Redesigning a minibinder against a cyanobacterial stress protein

The target is a stress protein from Cyanobacteriota: MGIQLTTGQRFSLKKQAPGLNALLCGLGWELAPRKGLKKLFKPDFDLDISVLCLNEEGKLQKNTDVVYYGNLTHPSGAISHLGDNLTGEHTTPNATEKHEEEEDDEEITDKEQILVTLPQVPKRVKKLVIVANIYEPSARRQNLGQVENAYVRLVDLEHEVEIARYNLSSDHYCSIETGIILAEIYRQPDNEGQWQVEVVAKGINVGSLQELAEQYS

The starting binder has 67 residues: RSLLEAFEEFVEVQNQIIALRRKMAALKAAGEEPSEEDYRRLRELIARRRELKKELDARGAEIYRRQ

Modelled complex:
């Protein structure tokens, strides 16, 4: 599913996932086999994926309710960022020593992943907001209009089914935004043991994840 | 085994690496050196994480291609 990014607009599609227990959110890009100078003509984008755990009032209750590269595992154990940075410092996923040892012809792989085990989410948490944003966008002069071949997907791990996928790089002319709300996962109002997934594609302009988190504080 | 079980093992290994690195950092801050067993366990955990990542990437790509 391809979703065009537009300033301030919200795409929303509710996905029915009865019995959803384990959700993987993956951020990556589709790579065709490449040779030669293609790498030199495409700017690198440093996208990070994060989860905001919101209470009944739609607010962050604790600073550890933001799961990201600097806080890989929520204290409940319910939300885990599967990044390579085990020290809490931000790392750039491109042009690493790991990439130097790999061929340029890679299969599609998620570059950033978050695992959510929904039954372990504390009862005080009513909504999870999954967001991607560009690392240091002002210093790097980057925005989502510069994203190419990027995708986000949601996978029901228990049933091994991709619930949703959408392309972040399909609209080069519409966006000056530096982040996007990817999905909202919230308890069903009449059965709080069950979760509803809402696929969202809403562009946001923030200089940092901290700036975004302050809007939910 | 299931894909979910593989991801759960990956998370457990990652958490063990984090905990071990915190222990090793605390020892160094106290002027002590982590044991040889601590270093061996860290290497084993890192190697296991790498193996699991390869499995997860391959199985994730298979799910992607089914669409």
């Amino acid at each position: 599913m391809g979703i065009q990014l537009t300033t301030g607009q919200r795409f929303s599609l509710k996905k029915q996932a009865p019995g959803l227990n384990a959700l993987l959110c993956g951020l990556g890009w589709e790579l065709a086999p490449r040779k030669g100078l293609k790498k030199l003509f495409k700017p690198d984008f440093d996208l990070d994926i994060s989860v905001l755990c919101l209470n009944e009032e739609g607010k962050l209750q604790k600073n550890t309710d933001v799961v990201y590269y600097g806080n890989l595992t929520h204290p409940s154990g319910a939300i885990s960022h599967l990044g390579d940075n085990l020290t809490g410092e931000h790392t750039t996923p491109n042009a690493t020593e790991k990439h130097e040892e790999e061929e340029d012809d890679e299969e599609i792989t998620d570059k950033e992943q978050i695992l959510v085990t929904l039954p372990q989410v504390p009862k005080r948490v009513k909504k999870l907001v999954i967001v991607a944003n560009i690392y240091e966008p002002s210093a790097r002069r980057q925005n989502l209009g510069q994203v190419e071949n990027a995708y986000v997907r949601l996978v029901d791990l228990e049933h091994e089914v991709e619930i949703a996928r959408y392309n972040l790089s399909s609209d080069h002319y519409c966006s000056i935004e530096t982040g996007i709300i990817l999905a909202e996962i919230y308890r069903q109002p009449d059965n709080e043991g069950q979760w509803q997934v809402e696929v969202v594609a809403k562009g946001i302009n923030v200089g940092s994840l901290q700036e975004l988190a302050e809007q939910y504080s | 085994r299931s894909l979910l079980e593989a991801f759960e093992e990956f998370v457990e290994v990652q958490n063990q690496i984090i905990a071990l690195r915190r222990k090793m950092a605390a020892l160094k801050a106290a002027g002590e050196e982590p044991s040889e067993e601590d270093y061996r366990r860290l290497r084993e955990l890192i190697a296991r994480r790498r193996e699991l990542k390869k499995e997860l990437d391959a199985r994730g790509a298979e799910i992607y291609r089914r669409q």

All structures and binding outcomes here are computational predictions, and none has been measured.

Q: In round 1, what does N15Y/R49L/G60Y do to the starting binder?

A: Computed binding goes down sharply. In the first helix, Tyr15 loses the hydrogen bond Asn15 made to target Thr73. In the second, Leu49 gives up Arg49's salt bridge to target Asp84 and hydrogen bond to the Gly83 backbone. Tyr60 reaches target Leu24, Asp110, Arg153 and Val155, but the binder shifts and other hydrogen bonds break. Any of the changes could be responsible, and none is kept.

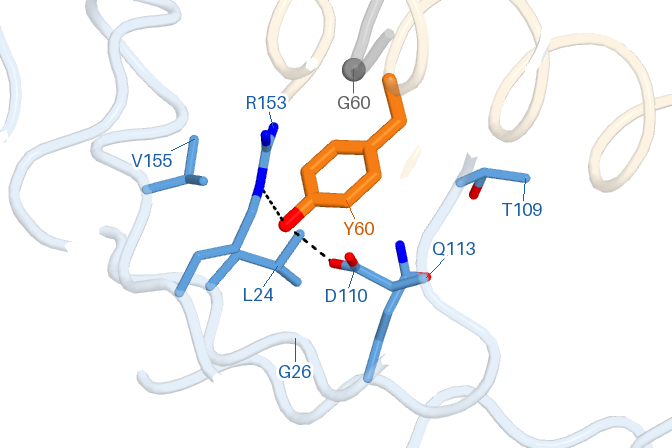
G60Y near target Leu24, Asp110, Arg153 and Val155, with the old side chain gray, the new one orange and target residues blue. Here and below, any dashes link polar atoms that lie close in one sampled model; a bond that most other predictions lack is treated as absent in the text.

Q: How does R49F/Y64F fare in round 2?

A: It ranks about level with the start, which remains the incumbent. Phe49 trades the arginine's polar bonds for packing on target Leu86. Phe64, lacking tyrosine's hydroxyl, loses side-chain hydrogen bonds to target Glu30 and Arg165, yet still lies against Ile108, Tyr151, Arg153 and Arg165. The ring may matter more than the hydroxyl.

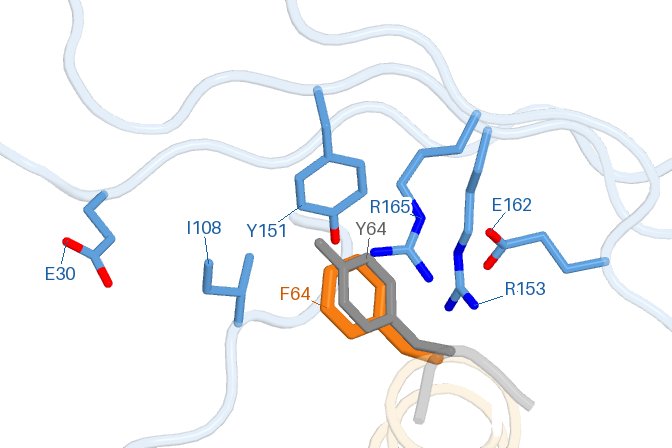
Y64F with target Glu30, Ile108, Tyr151, Arg153 and Arg165.

Q: What happens with R21Q/Y64F in round 3?

A: This is a poorer predicted binder, so the start stays. Arg21, in the first helix, only grazes target Leu86 and Thr87, and Gln21 makes no lasting contact. Phe64 packs as in round 2. Elsewhere, binder Arg49 loses its hydrogen bond to the target Gly83 backbone. These small differences do not clearly explain the drop.

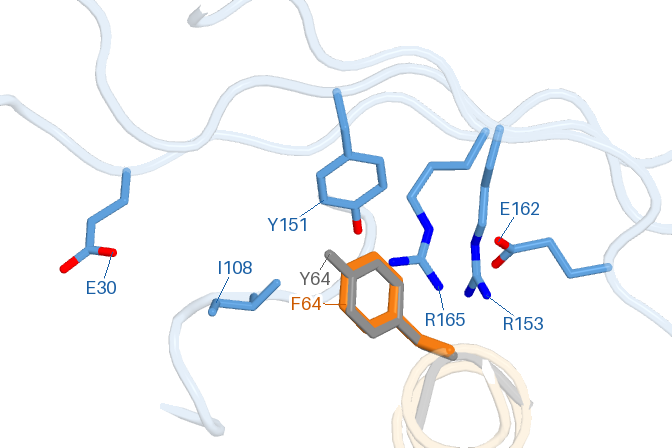
Y64F among target Ile108, Tyr151, Arg153 and Arg165.

Q: Round 4 tries R49F/L56I/Y64F. How does it rank?

A: It ranks better and becomes the incumbent. Phe49 covers Asp84, Leu86 and Thr87 in a target loop, Phe64 keeps its packing, and binder Gln14 gains a hydrogen bond to the target Gly83 backbone. Only L56I separates this design from round 2, so it makes the difference in this background. Since Ile56 just brushes target Leu82 and Gln113, where Leu56 had no stable contact, it may act indirectly by adjusting how the second helix sits.

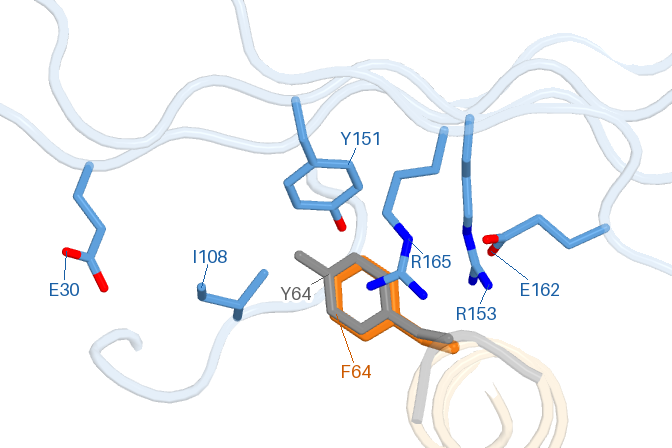
Y64F beside target Tyr151, Arg153, Glu162 and Arg165.

Q: In round 5, what comes of adding R21F/E36D?

A: The calculation strongly disfavors it. In the incumbent, Arg21 packs on target Leu86 and hydrogen-bonds to its backbone. Phe21 keeps the packing but cannot make the bond. Binder position 36, in the second helix, has no stable target contact as either glutamate or aspartate. The contacts hardly account for so large a fall, though aspartate's weaker preference for helices could contribute.

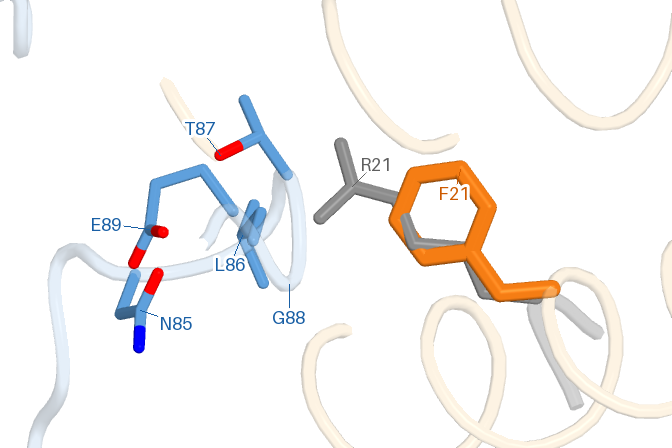
R21F by target Asn85, Leu86 and Thr87.

Q: What is the effect of F49D/A61L in round 6?

A: The design ranks far worse, and no reliable bound arrangement is predicted. Asp49 replaces a ring that lay on target Asp84, Leu86 and Thr87, plausibly sacrificing packing while bringing like charges together. Leu61 adds bulk where alanine lightly touched target Arg153. Without a trustworthy structure, both explanations are conjecture.

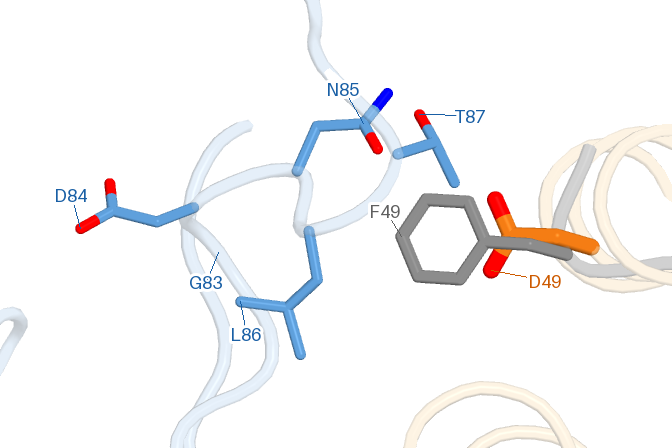
F49D with target Asp84, Leu86 and Thr87.

Q: Where does F10G/F49W/A61E land in round 7?

A: Well below the incumbent in computed binding. Gly10 removes most of the first-helix phenylalanine's contact with target Leu82, and glycine also tends to loosen helices. Trp49 still lies on target Asp84 and Leu86, touching Gly83 instead of Thr87. Glu61 puts a negative charge close to target Glu107. Lost packing and repulsion are both plausible causes, so tryptophan cannot be judged separately.

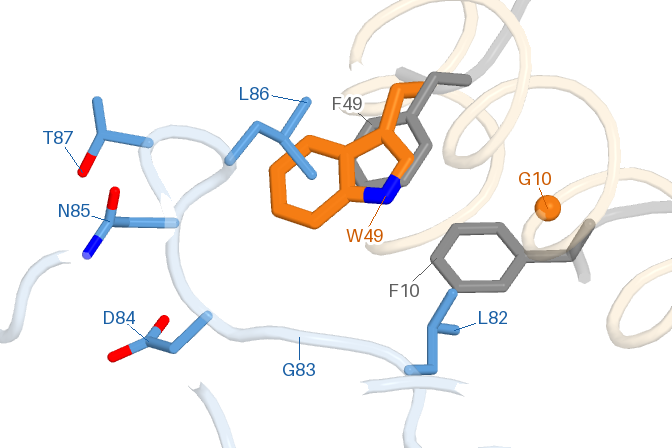
F49W and F10G with target Leu82, Gly83, Asp84 and Leu86.

Q: How does the calculation treat L4E/R43H/I63F in round 8?

A: It disfavors the design heavily and finds no dependable way for it to sit. Leu4 rested on target Ala22, Leu157 and Glu158, a partly hydrophobic, partly acidic spot that probably suits glutamate poorly. Phe63 is bulkier than the isoleucine that lay against target Glu160 and Glu162. Arg43 had no lasting target contact to lose.

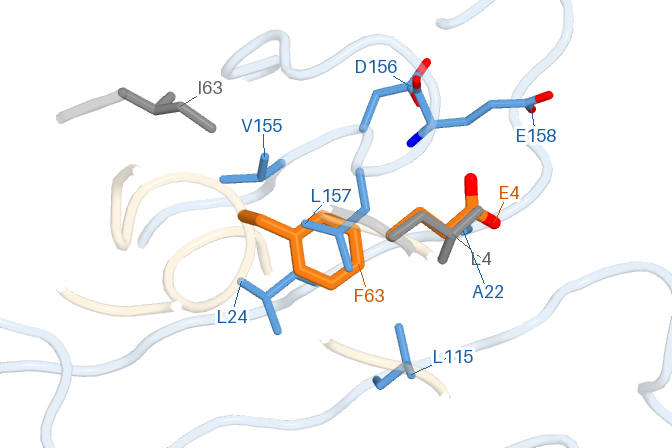
L4E and I63F, laid onto the earlier design's pose, with target Ala22, Val155, Leu157 and Glu158.

Q: Round 9 makes R21M/F64Y. What follows?

A: Computed binding goes down. Met21 packs on target Leu86 but lacks the arginine's hydrogen bond to its backbone. The restored Tyr64 touches only target Arg165, whereas Phe64 also reached Ile108, Tyr151 and Arg153. Tyrosine packed broadly in the starting binder, so its fit seems to depend on the rest of the design.

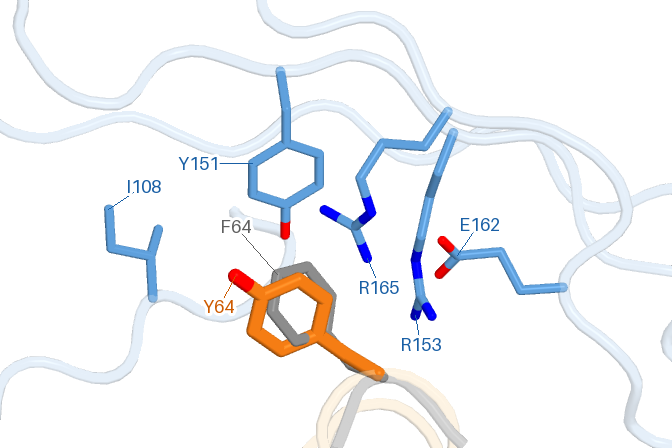
F64Y with target Ile108, Tyr151, Arg153 and Arg165.

Q: What does F7I/G60S do in round 10?

A: It gives a better predicted binder, which takes over as the incumbent. In the first helix, Ile7 keeps the phenylalanine's contacts with target Leu82 and Leu157 and exchanges Leu24 for Leu115, so a branched aliphatic side chain appears to suit this leucine patch. Ser60 retains glycine's backbone hydrogen bond to target Arg153 and adds a bond to Gln113 with little extra bulk. Either change, or both, may supply the gain.

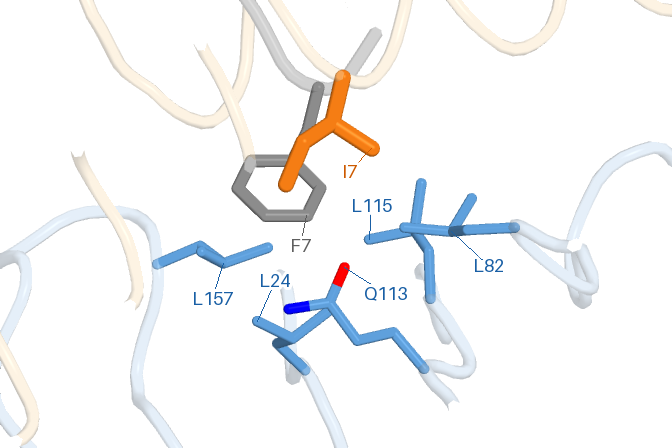
F7I among target Leu24, Leu82, Leu115 and Leu157.

Q: How does R21M/S60Y/F64L compare in round 11?

A: It ranks worse. Met21 skims target Leu86 and Thr87, as Arg21 does in the new incumbent. Tyr60 packs on target Leu24, Asp110 and Val155 and hydrogen-bonds to Asp110, but loses serine's bonds to Gln113 and Arg153. Leu64 holds only target Arg153, letting go of Tyr151 and Arg165. Binder Leu3 and Arg59 also lose their bonds to target Glu160, suggesting that this end of the interface is disturbed.

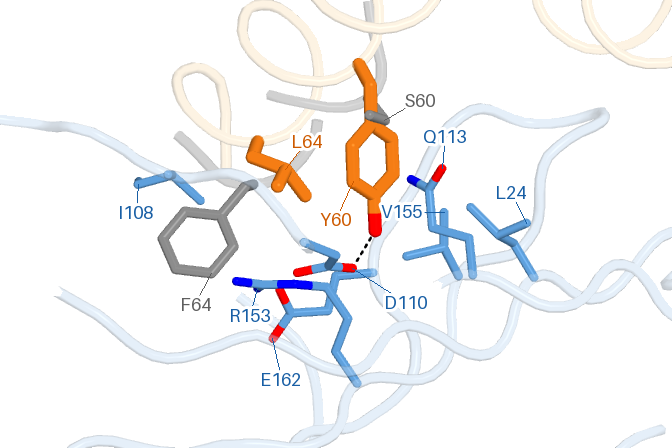
S60Y and F64L with target Leu24, Asp110, Gln113, Arg153 and Val155.

Q: In round 12, what is the result of R21Q/A29G?

A: Computed binding is essentially unchanged, and the incumbent stays. Gln21 brushes target Leu86 much as arginine did, and position 29, in the first helix, has no stable contact before or after. Arg21 had already lost its hydrogen bond to the target Leu86 backbone in round 10, perhaps leaving little to give up.

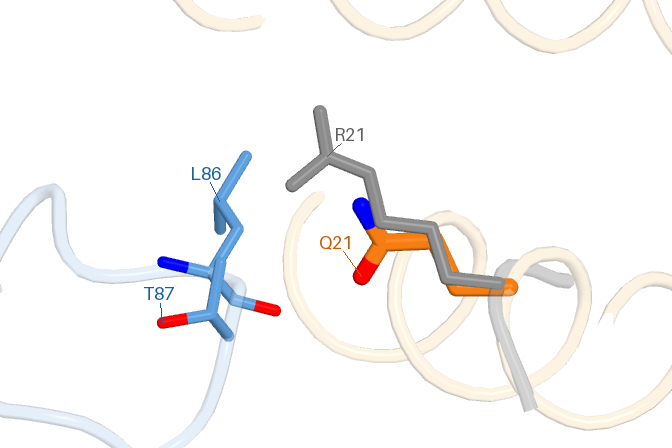
R21Q beside target Leu86 and Thr87.

Q: What about N15Q/I17T/R21Q in round 13?

A: The calculation rates it about equal to the incumbent, which is retained. Gln15 grazes target Thr73 as Asn15 did, Thr17 preserves isoleucine's packing on target Leu86, and Gln21 again touches Leu86 lightly. Threonine shares isoleucine's branched shape, which may be enough at this part of the first helix.

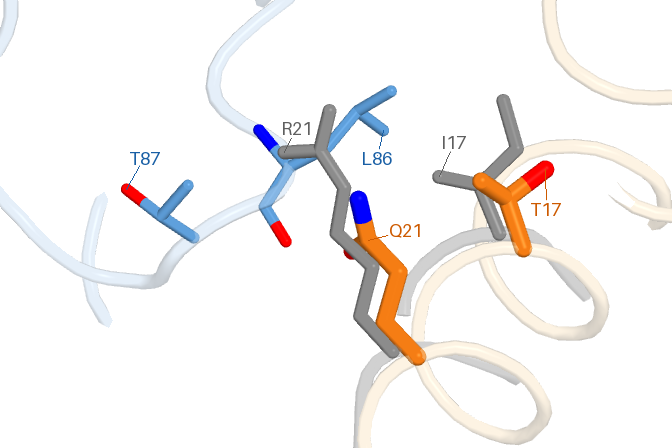
R21Q and I17T with target Leu86 and Thr87.

Q: Round 14 introduces Q14L/F64D. How does it do?

A: It is a much poorer predicted binder. Leu14 still packs on target Leu72 but cannot make glutamine's hydrogen bonds to the backbone of His81 and Gly83. Asp64 forms salt bridges with target Arg153 and Arg165, yet gives up the ring's packing and sits near the like-charged Glu162. The new charge pairs evidently do not offset the combined losses.

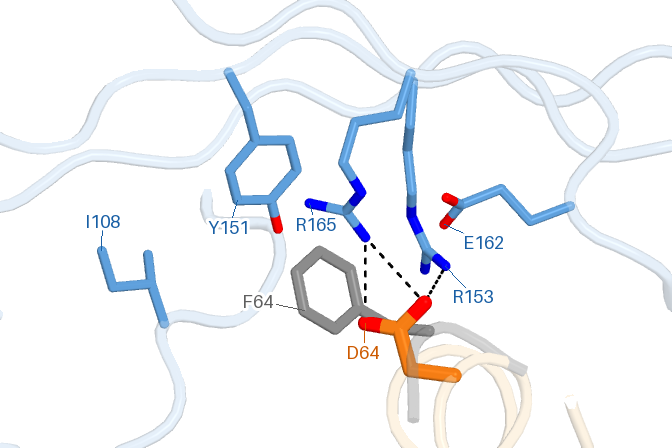
F64D with target Tyr151, Arg153, Glu162 and Arg165.

Q: What does S60R/R66L/Q67M produce in round 15?

A: A steep fall in computed binding. Arg60 packs on target Asp110 and Gln113 and bonds to the Asp110 backbone, but loses serine's bonds to Gln113 and Arg153. Leu66 drops the arginine's hydrogen bond to the target Glu160 backbone, and the terminal Met67 leaves target Arg165, which glutamine touched. As with tyrosine, a large residue at 60 may fit poorly, though it is never tested alone.

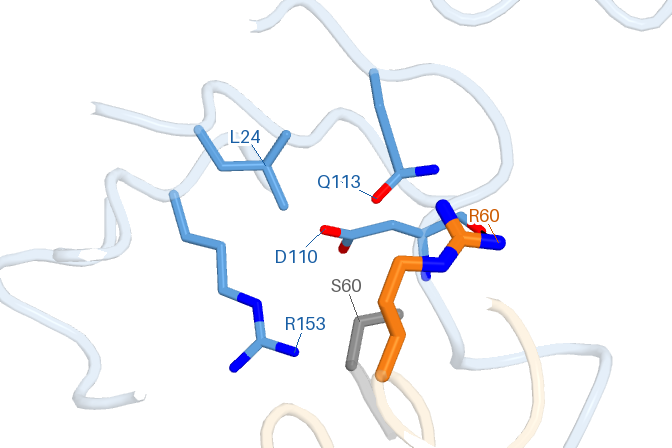
S60R with target Leu24, Asp110, Gln113 and Arg153.

The best design overall comes from round 10 and carries F7I/R49F/L56I/G60S/Y64F. It ranks better than the start, and its interface is predicted with confidence.

Its sequence is: RSLLEAIEEFVEVQNQIIALRRKMAALKAAGEEPSEEDYRRLRELIARFRELKKEIDARSAEIFRRQ

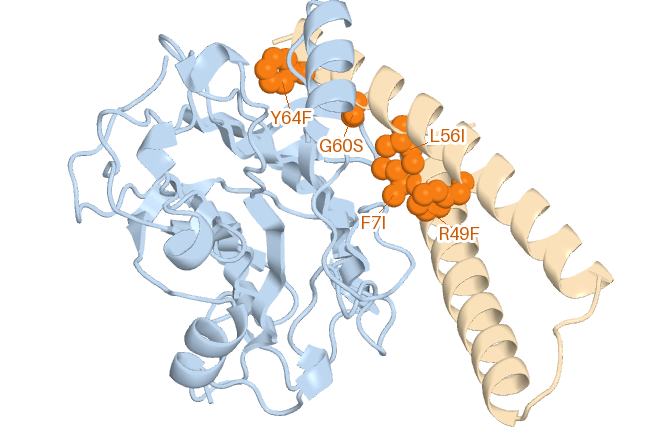
The final complex, with the target pale blue, the binder pale orange and side chains that differ from the start as orange spheres.

The predictions favor hydrophobic side chains at binder positions 3, 4, 7 and 10, covering target Ala22, Leu82, Leu115 and Leu157. They favor Gln14 to bond with the target backbone at His81 and Gly83, and Phe49, accompanied by Ile56, against the loop bearing target Asp84 and Leu86. Further along the binder, the preferred set is a small, polar Ser60 by target Gln113, an aromatic ring at 64 on target Tyr151, Arg153 and Arg165, and Arg59, Ile63 and Arg66 around target Glu160. In the best design, positions 15, 17, 21 and 29 tolerate the modest substitutions tried.

The calculation disfavors designs with acidic residues at 4, 49, 61 or 64, bulky ones at 60, glycine at 10 or leucine at 14. Each of these came with other changes, so they are patterns to avoid rather than individually established causes.